# Design review: a minibinder for a Flavobacterium hemerythrin domain

The target was a hemerythrin domain-containing protein from Flavobacterium, possibly one domain of a longer chain.

Target sequence: MEVKKPLKRNPAIVTFSKDHHFALLLVWKIREGLKKEIETSRISNYIIHFFDTDLIFHFEEEETLLFSKLPSDNLLRLQAEEEHKLIKLEIDALRNNPEDKVGIENLANILEKHIRFEERELFNYLQEIFTEDELAAVAEAMEARTRDHEIIWKDEFWIVTK

Starting binder, 74 residues: QTDEERLEEFKRLFHRINRKEARKVYREAERMYRRTRDPKLREELKEFLKAMKSYMKALEAYYAAFGGDDDDDQ

The two are predicted to dock like this:
């Protein structure tokens, strides 16, 4: 019996999983900036930009389309919501102190752990319990959405050499 | 489109790029790197390729920890 689990996402969930690639790209950019000893405020400014233009919308979609369909006392829902709140608090702290090197390192770790939780536990669970009608409704709602992914960022510190 | 303009486009894509797109961009940038005779462009491509490869390796490691690749992205 093969222990490997094929990664097979229902089409309604796959869009949320693809967004996780972009969040992991942010994690990589943070760690690359730290490794290259890029000025901390430059990294922090990018983190805030990415959150405000991309990640916040991903969180809102998860909360309104996925989490809201679970009972309010569901343990996986509560964990996901708490982790979203924690990340938002870390972003707010970073707005007030963009020089906090430990803070951006912690944010990268928290974000990566949150993505692992959603992929390994929450999304597997949602695919198991959502009916075909619920999944179709999520897919339809995601198709109706429009997000503006305008890229206006000049400081591409993840490419430069130290 | 010049090679310089194409590299700038690849840098813009690197702001928000998924695993499959990154592989396609990497392959094209690598072809440009091998063909170019412009030393400045060659050095820029070298740094871009190094960064993109590092990201792709990091993403593959994270994706393996999640239980593998997306099977149904076609």

The site comprised helical surfaces around target His21, Trp28 and Arg116, together with the loop from Arg147 to Thr161. All structures and outcomes here are model predictions, untested by experiment. Each mutant was made from, and compared with, the best binder so far, called the parent sequence.

## 1. Ala51Phe and Phe66Asp

Ala51Phe with Phe66Asp gave a large predicted loss. The mutant could not be placed reliably on the target. Ala51 had grazed target Trp28, Trp158 and Ile159, where a ring may not fit. Phe66 had rested against target Arg116 and Arg120, packing that aspartate might lose despite its complementary charge.

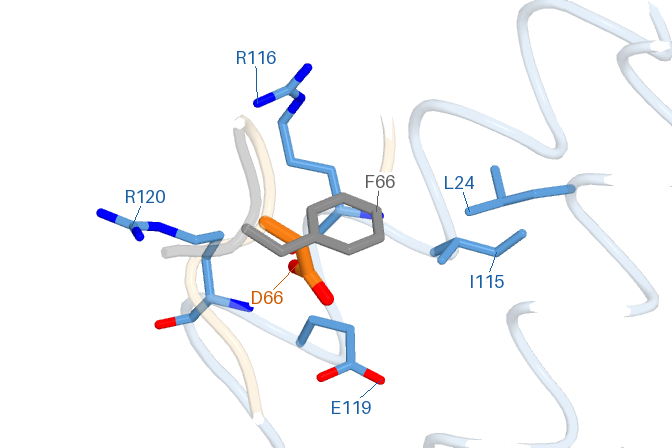
Phe66Asp overlaid on the earlier pose near target Arg116 and Arg120, with the old side chain gray, the new orange and target residues blue. Only one of the repeated predictions is pictured each time, with dashes for its possible hydrogen bonds; the discussion ignores those that don't recur across predictions.

## 2. His15Ser and Asp71Glu

With His15Ser and Asp71Glu, computed binding fell sharply. His15 had packed against target Ile151, Trp153, Glu156 and Trp158 and hydrogen-bonded to Glu156. Serine kept only the backbone hydrogen bond with target Lys29. Glu71 gained a salt bridge to target Lys8, apparently too little to replace the ring's contacts.

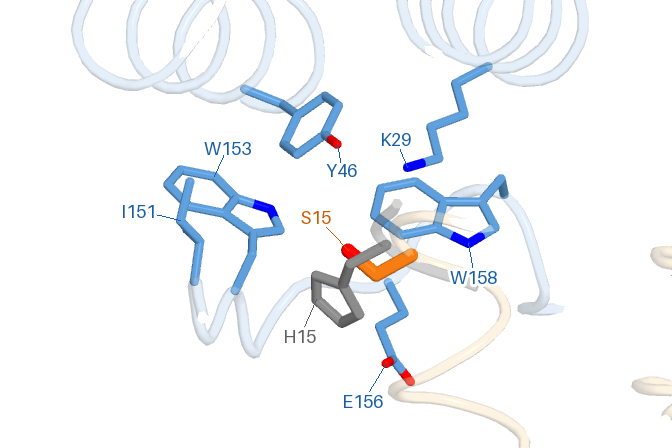
His15Ser beside target Lys29, Trp153, Glu156 and Trp158.

## 3. Phe14Trp and Asp72Asn

Phe14Trp plus Asp72Asn was strongly disfavored by the calculation. Tryptophan retained contact with target Trp28, Trp158 and Ile159 but lost Leu25 and the backbone bond with Lys29. Binder His15 also lost its hydrogen bonds, suggesting that the larger ring displaced its neighbor. Position 72 remained peripheral.

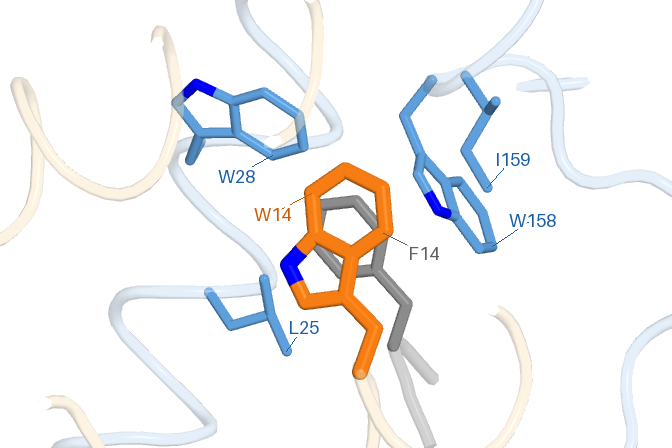
Phe14Trp among target Leu25, Trp28, Trp158 and Ile159.

## 4. Asn18Tyr and Glu47Asn

The mutant carrying Asn18Tyr and Glu47Asn was far less likely to bind, by the model. No dependable pose emerged. Asn18, in a binder loop, had nestled against target His21 and Phe22, where tyrosine may be too bulky. Glu47 had only brushed target Ile159, but its contribution was not tested separately.

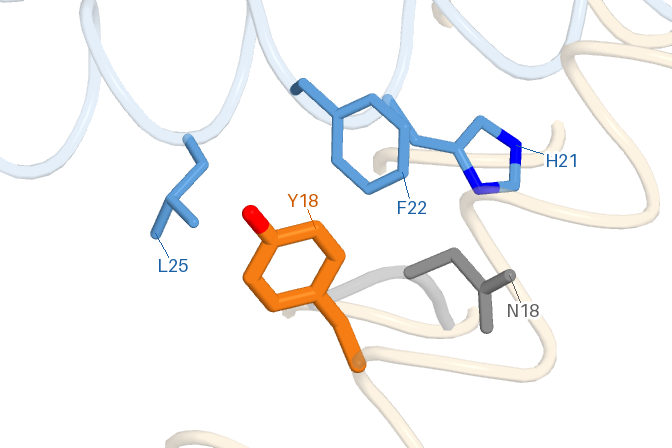
Asn18Tyr overlaid on the earlier pose near target His21, Phe22 and Leu25.

## 5. His15Ser and Tyr62Phe

Combining His15Ser with Tyr62Phe produced a large predicted loss. Serine again gave up the target loop contacts, the pose shifted, and binder Arg16 lost its salt bridge to target Asp19. Phe62 kept target Leu24 and Glu112 and added Ile115 and Arg116. Two losses sharing His15Ser pointed toward the missing histidine.

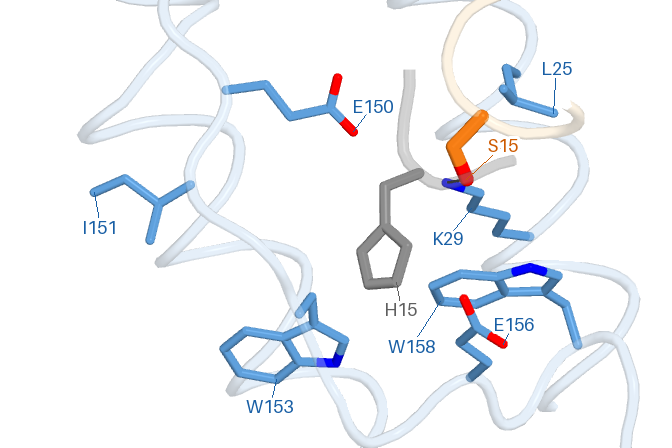
His15Ser near target Lys29, Ile151, Trp153 and Trp158.

## 6. Phe48Tyr and Phe66Tyr

Phe48Tyr and Phe66Tyr brought a predicted gain, and this mutant became the parent sequence. Position 48 went from glancing contact with target Ile159 to packing against it. Tyr66 added a hydrogen bond to target Arg116, although it no longer packed against Arg120. Both changes kept a ring while adding a hydroxyl, which may suit these partly polar edges of the site; either could have been responsible.

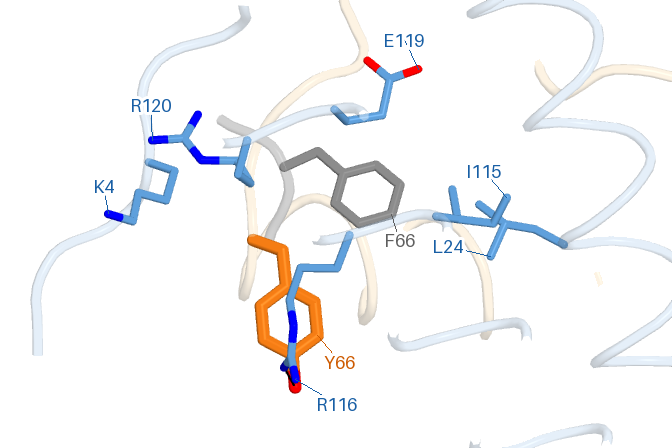
Phe66Tyr beside target Arg116, Glu119 and Arg120.

## 7. Glu4Lys and Lys11Arg

Computed binding went up with Glu4Lys and Lys11Arg, and both were carried forward. Arg11 preserved lysine's contact with target Ile159 and added a salt bridge to Glu156, plausibly through its longer reach and broad charged tip. Position 4 had no persistent contact before or after, making arginine the likelier contributor.

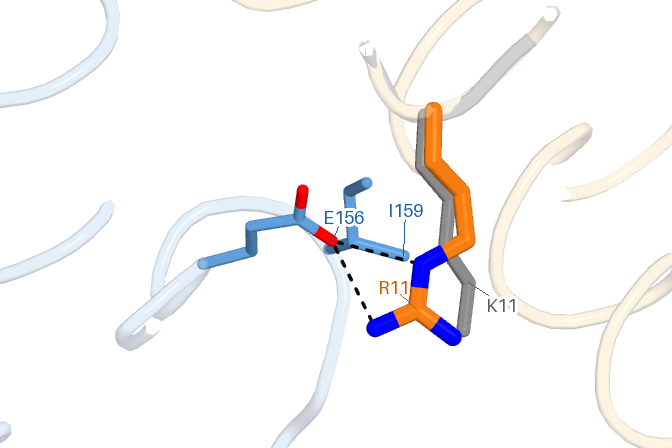
Lys11Arg beside target Glu156 and Ile159.

## 8. Tyr55Phe and Ala58Leu

The calculation heavily disfavored Tyr55Phe with Ala58Leu. It found no credible pose. On the binder's third helix, Tyr55 had lain against target Leu25 and Trp28, and Ala58 had skimmed Trp28. Leucine may have crowded the helices apart, or the tyrosine hydroxyl may have mattered.

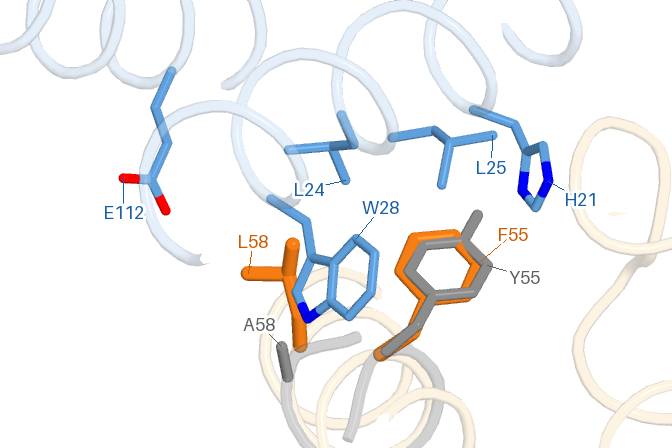
Tyr55Phe and Ala58Leu near target His21, Leu25 and Trp28.

## 9. Phe14Ser and Arg19Gln

Phe14Ser with Arg19Gln gave a predicted loss. Serine hydrogen-bonded to target Trp158 but surrendered the ring's packing against Leu25, Trp28, Trp158 and Ile159, probably leaving this hydrophobic patch underfilled. Gln19 lost arginine's faint contact with target His21.

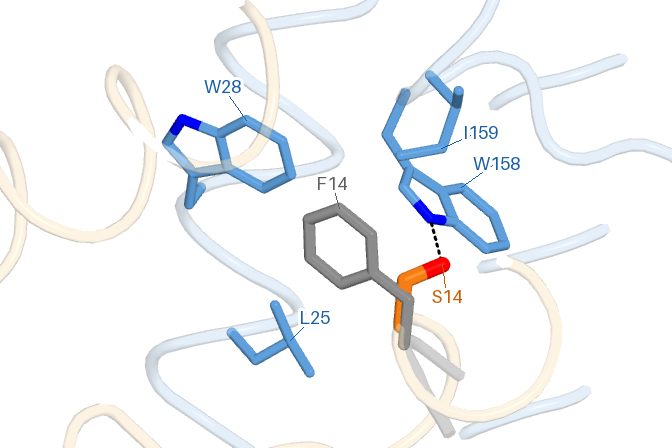
Phe14Ser among target Leu25, Trp28, Trp158 and Ile159.

## 10. Arg16Lys and Ile17Phe

After Arg16Lys and Ile17Phe, computed binding dropped steeply. Arg16 had formed salt bridges to target Asp19 and Asp54 and packed against Phe22 and His149. In the shifted pose, lysine merely skimmed target His21 and Phe22, while position 17 remained marginal. Positive charge alone may not replace arginine's ability to span two carboxylates, though the new ring could also have distorted the binder loop.

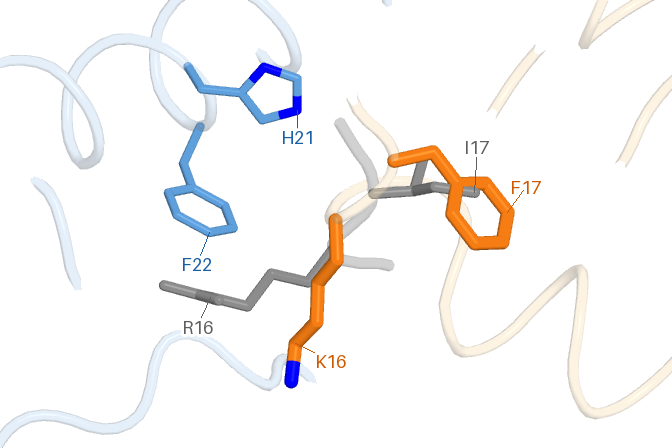
Arg16Lys and Ile17Phe near target His21 and Phe22, with the old binder overlaid on the new pose.

## 11. Asn18His and Arg19Glu

Asn18His and Arg19Glu left the binder much less likely to bind, by the model. Its placement became uncertain. Asn18 had packed against target His21, which Arg19 had touched lightly. A second ring at position 18 thus accompanied a loss, suggesting limited room, although the charge reversal offered another explanation.

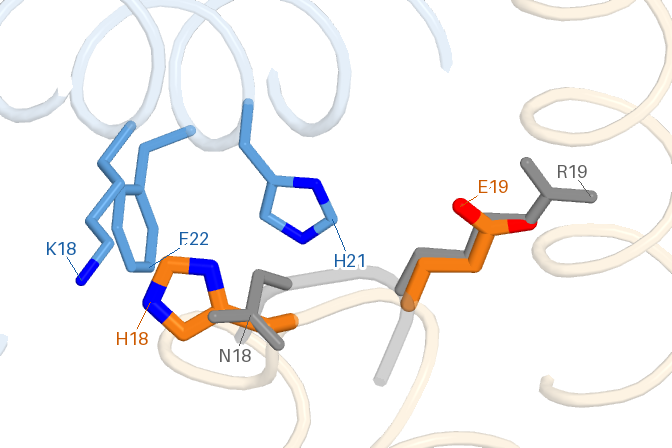
Asn18His and Arg19Glu near target Lys18, His21 and Phe22.

## 12. Tyr48Leu and Ala51Met

A large predicted loss followed Tyr48Leu and Ala51Met. No reliable complex was obtained. Tyr48 had covered target Ile159, and Ala51 had sat at the edge of Trp28, Trp158 and Ile159. As in the first mutant, enlarging position 51 may have caused crowding, but here the neighboring ring was removed too.

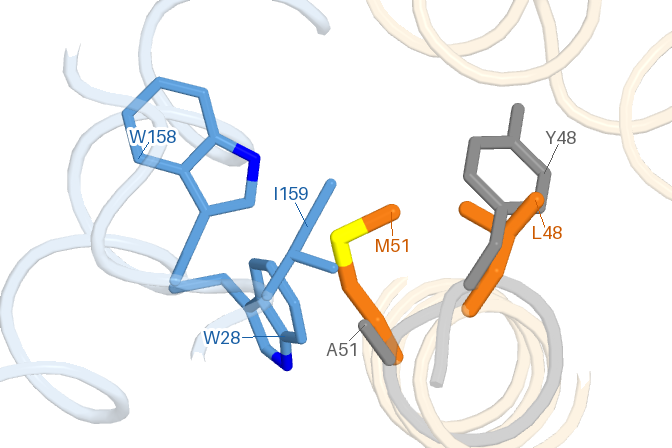
Ala51Met and Tyr48Leu near target Trp28, Trp158 and Ile159.

## 13. Asp72Gln and Asp73Gln

Asp72Gln and Asp73Gln left computed binding essentially unchanged and were not kept. Position 72 lost contact with target Val14, while the previously unengaged position 73 reached His21. These two charges in the binder's tail appeared dispensable.

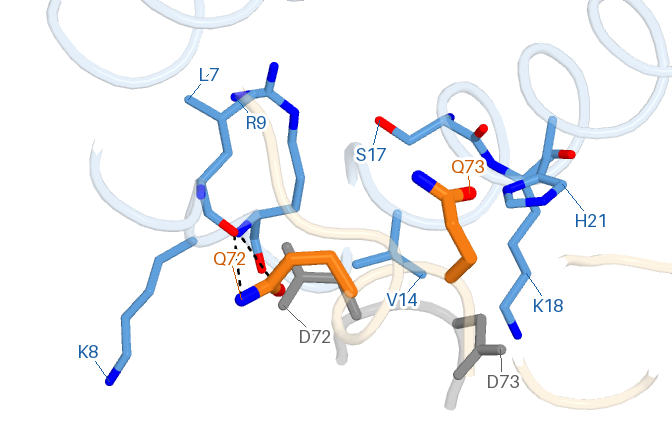
Asp72Gln and Asp73Gln near target Val14, Lys18 and His21.

## 14. Ile17Tyr and Glu47Lys

Ile17Tyr with Glu47Lys was strongly disfavored by the calculation. The mutant lacked a trustworthy pose. Ile17 had only grazed target Phe22 and Leu25, and Glu47 the stretch from Ile159 to Thr161. Such light contacts did not explain the result.

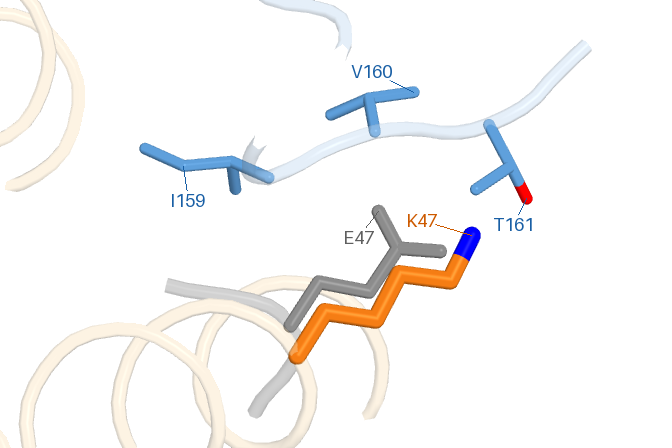
Glu47Lys near target Ile159, Val160 and Thr161.

## 15. Ile17Val and Tyr62Ala

Computed binding went far down with Ile17Val and Tyr62Ala. Tyr62 had packed against target Leu24 and Glu112, whereas alanine scarcely reached Leu24. Valine remained marginal beside target Phe22, and binder Arg11, Arg16 and Tyr48 lost packing elsewhere. Removing the ring probably loosened the wider interface, although the valine change was not isolated.

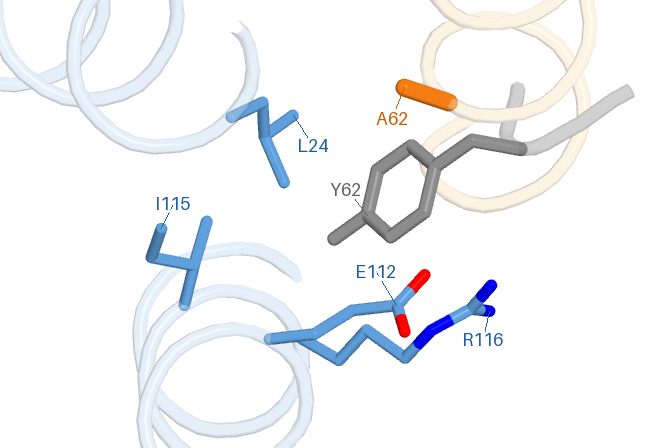
Tyr62Ala near target Leu24, Glu112, Ile115 and Arg116.

## 16. Arg19Tyr and Tyr62Phe

With Arg19Tyr and Tyr62Phe, the binder was more likely to bind, by the model, and both changes were kept. Position 19 went from a faint touch to a backbone hydrogen bond with target His21. Phe62 again extended its packing from target Leu24 and Glu112 to Ile115 and Arg116, perhaps settling more snugly without the hydroxyl. Neither change could be credited alone, but the result further implicated His15Ser in the fifth mutant's loss.

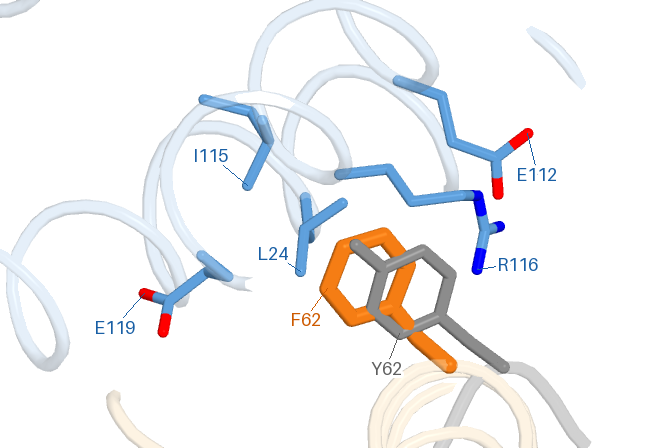
Tyr62Phe among target Leu24, Glu112, Ile115 and Arg116.

## The resulting design

Mutant 16 was the best overall, with a confidently modelled interface and a large predicted gain over the start. It carried Glu4Lys, Lys11Arg, Arg19Tyr, Phe48Tyr, Tyr62Phe and Phe66Tyr.

Final sequence: QTDKERLEEFRRLFHRINYKEARKVYREAERMYRRTRDPKLREELKEYLKAMKSYMKALEAFYAAYGGDDDDDQ

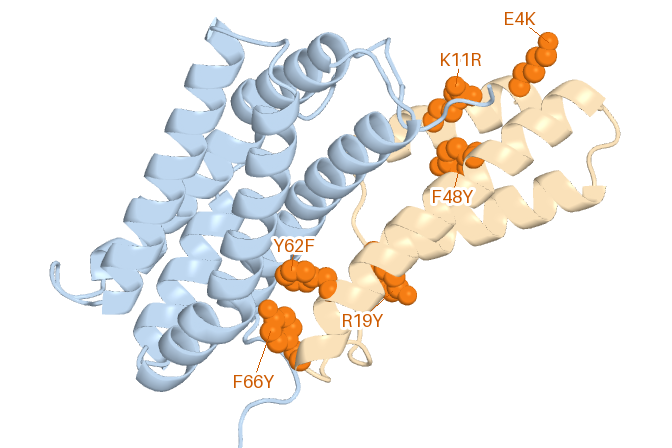
The final complex, with the target pale blue, the binder pale orange and side chains differing from the start as orange spheres.

## What the target wants

The predictions favored an anchor at binder positions 14 to 16: phenylalanine against target Leu25, Trp28, Trp158 and Ile159; histidine against Trp153, Glu156 and Trp158; and arginine bridging Asp19 and Asp54. Nearby, they favored binder Arg11 pairing with target Glu156, and compact Asn18 and the backbone of Tyr19 meeting target His21.

Along the binder's third helix, the favored design placed rings at 48, 55, 62, 63 and 66, facing target Ile159, Trp28, Leu24, His21 and Arg120, respectively. It kept positions 51 and 58 small beside target Trp28.

The calculations argued against replacing the anchor, removing those rings, or adding bulk at binder positions 18, 51 and 58. Every mutant that altered binder Ile17 or Glu47 was also disfavored, despite their light contacts. Because changes always came in pairs, these position-by-position preferences remained inferences.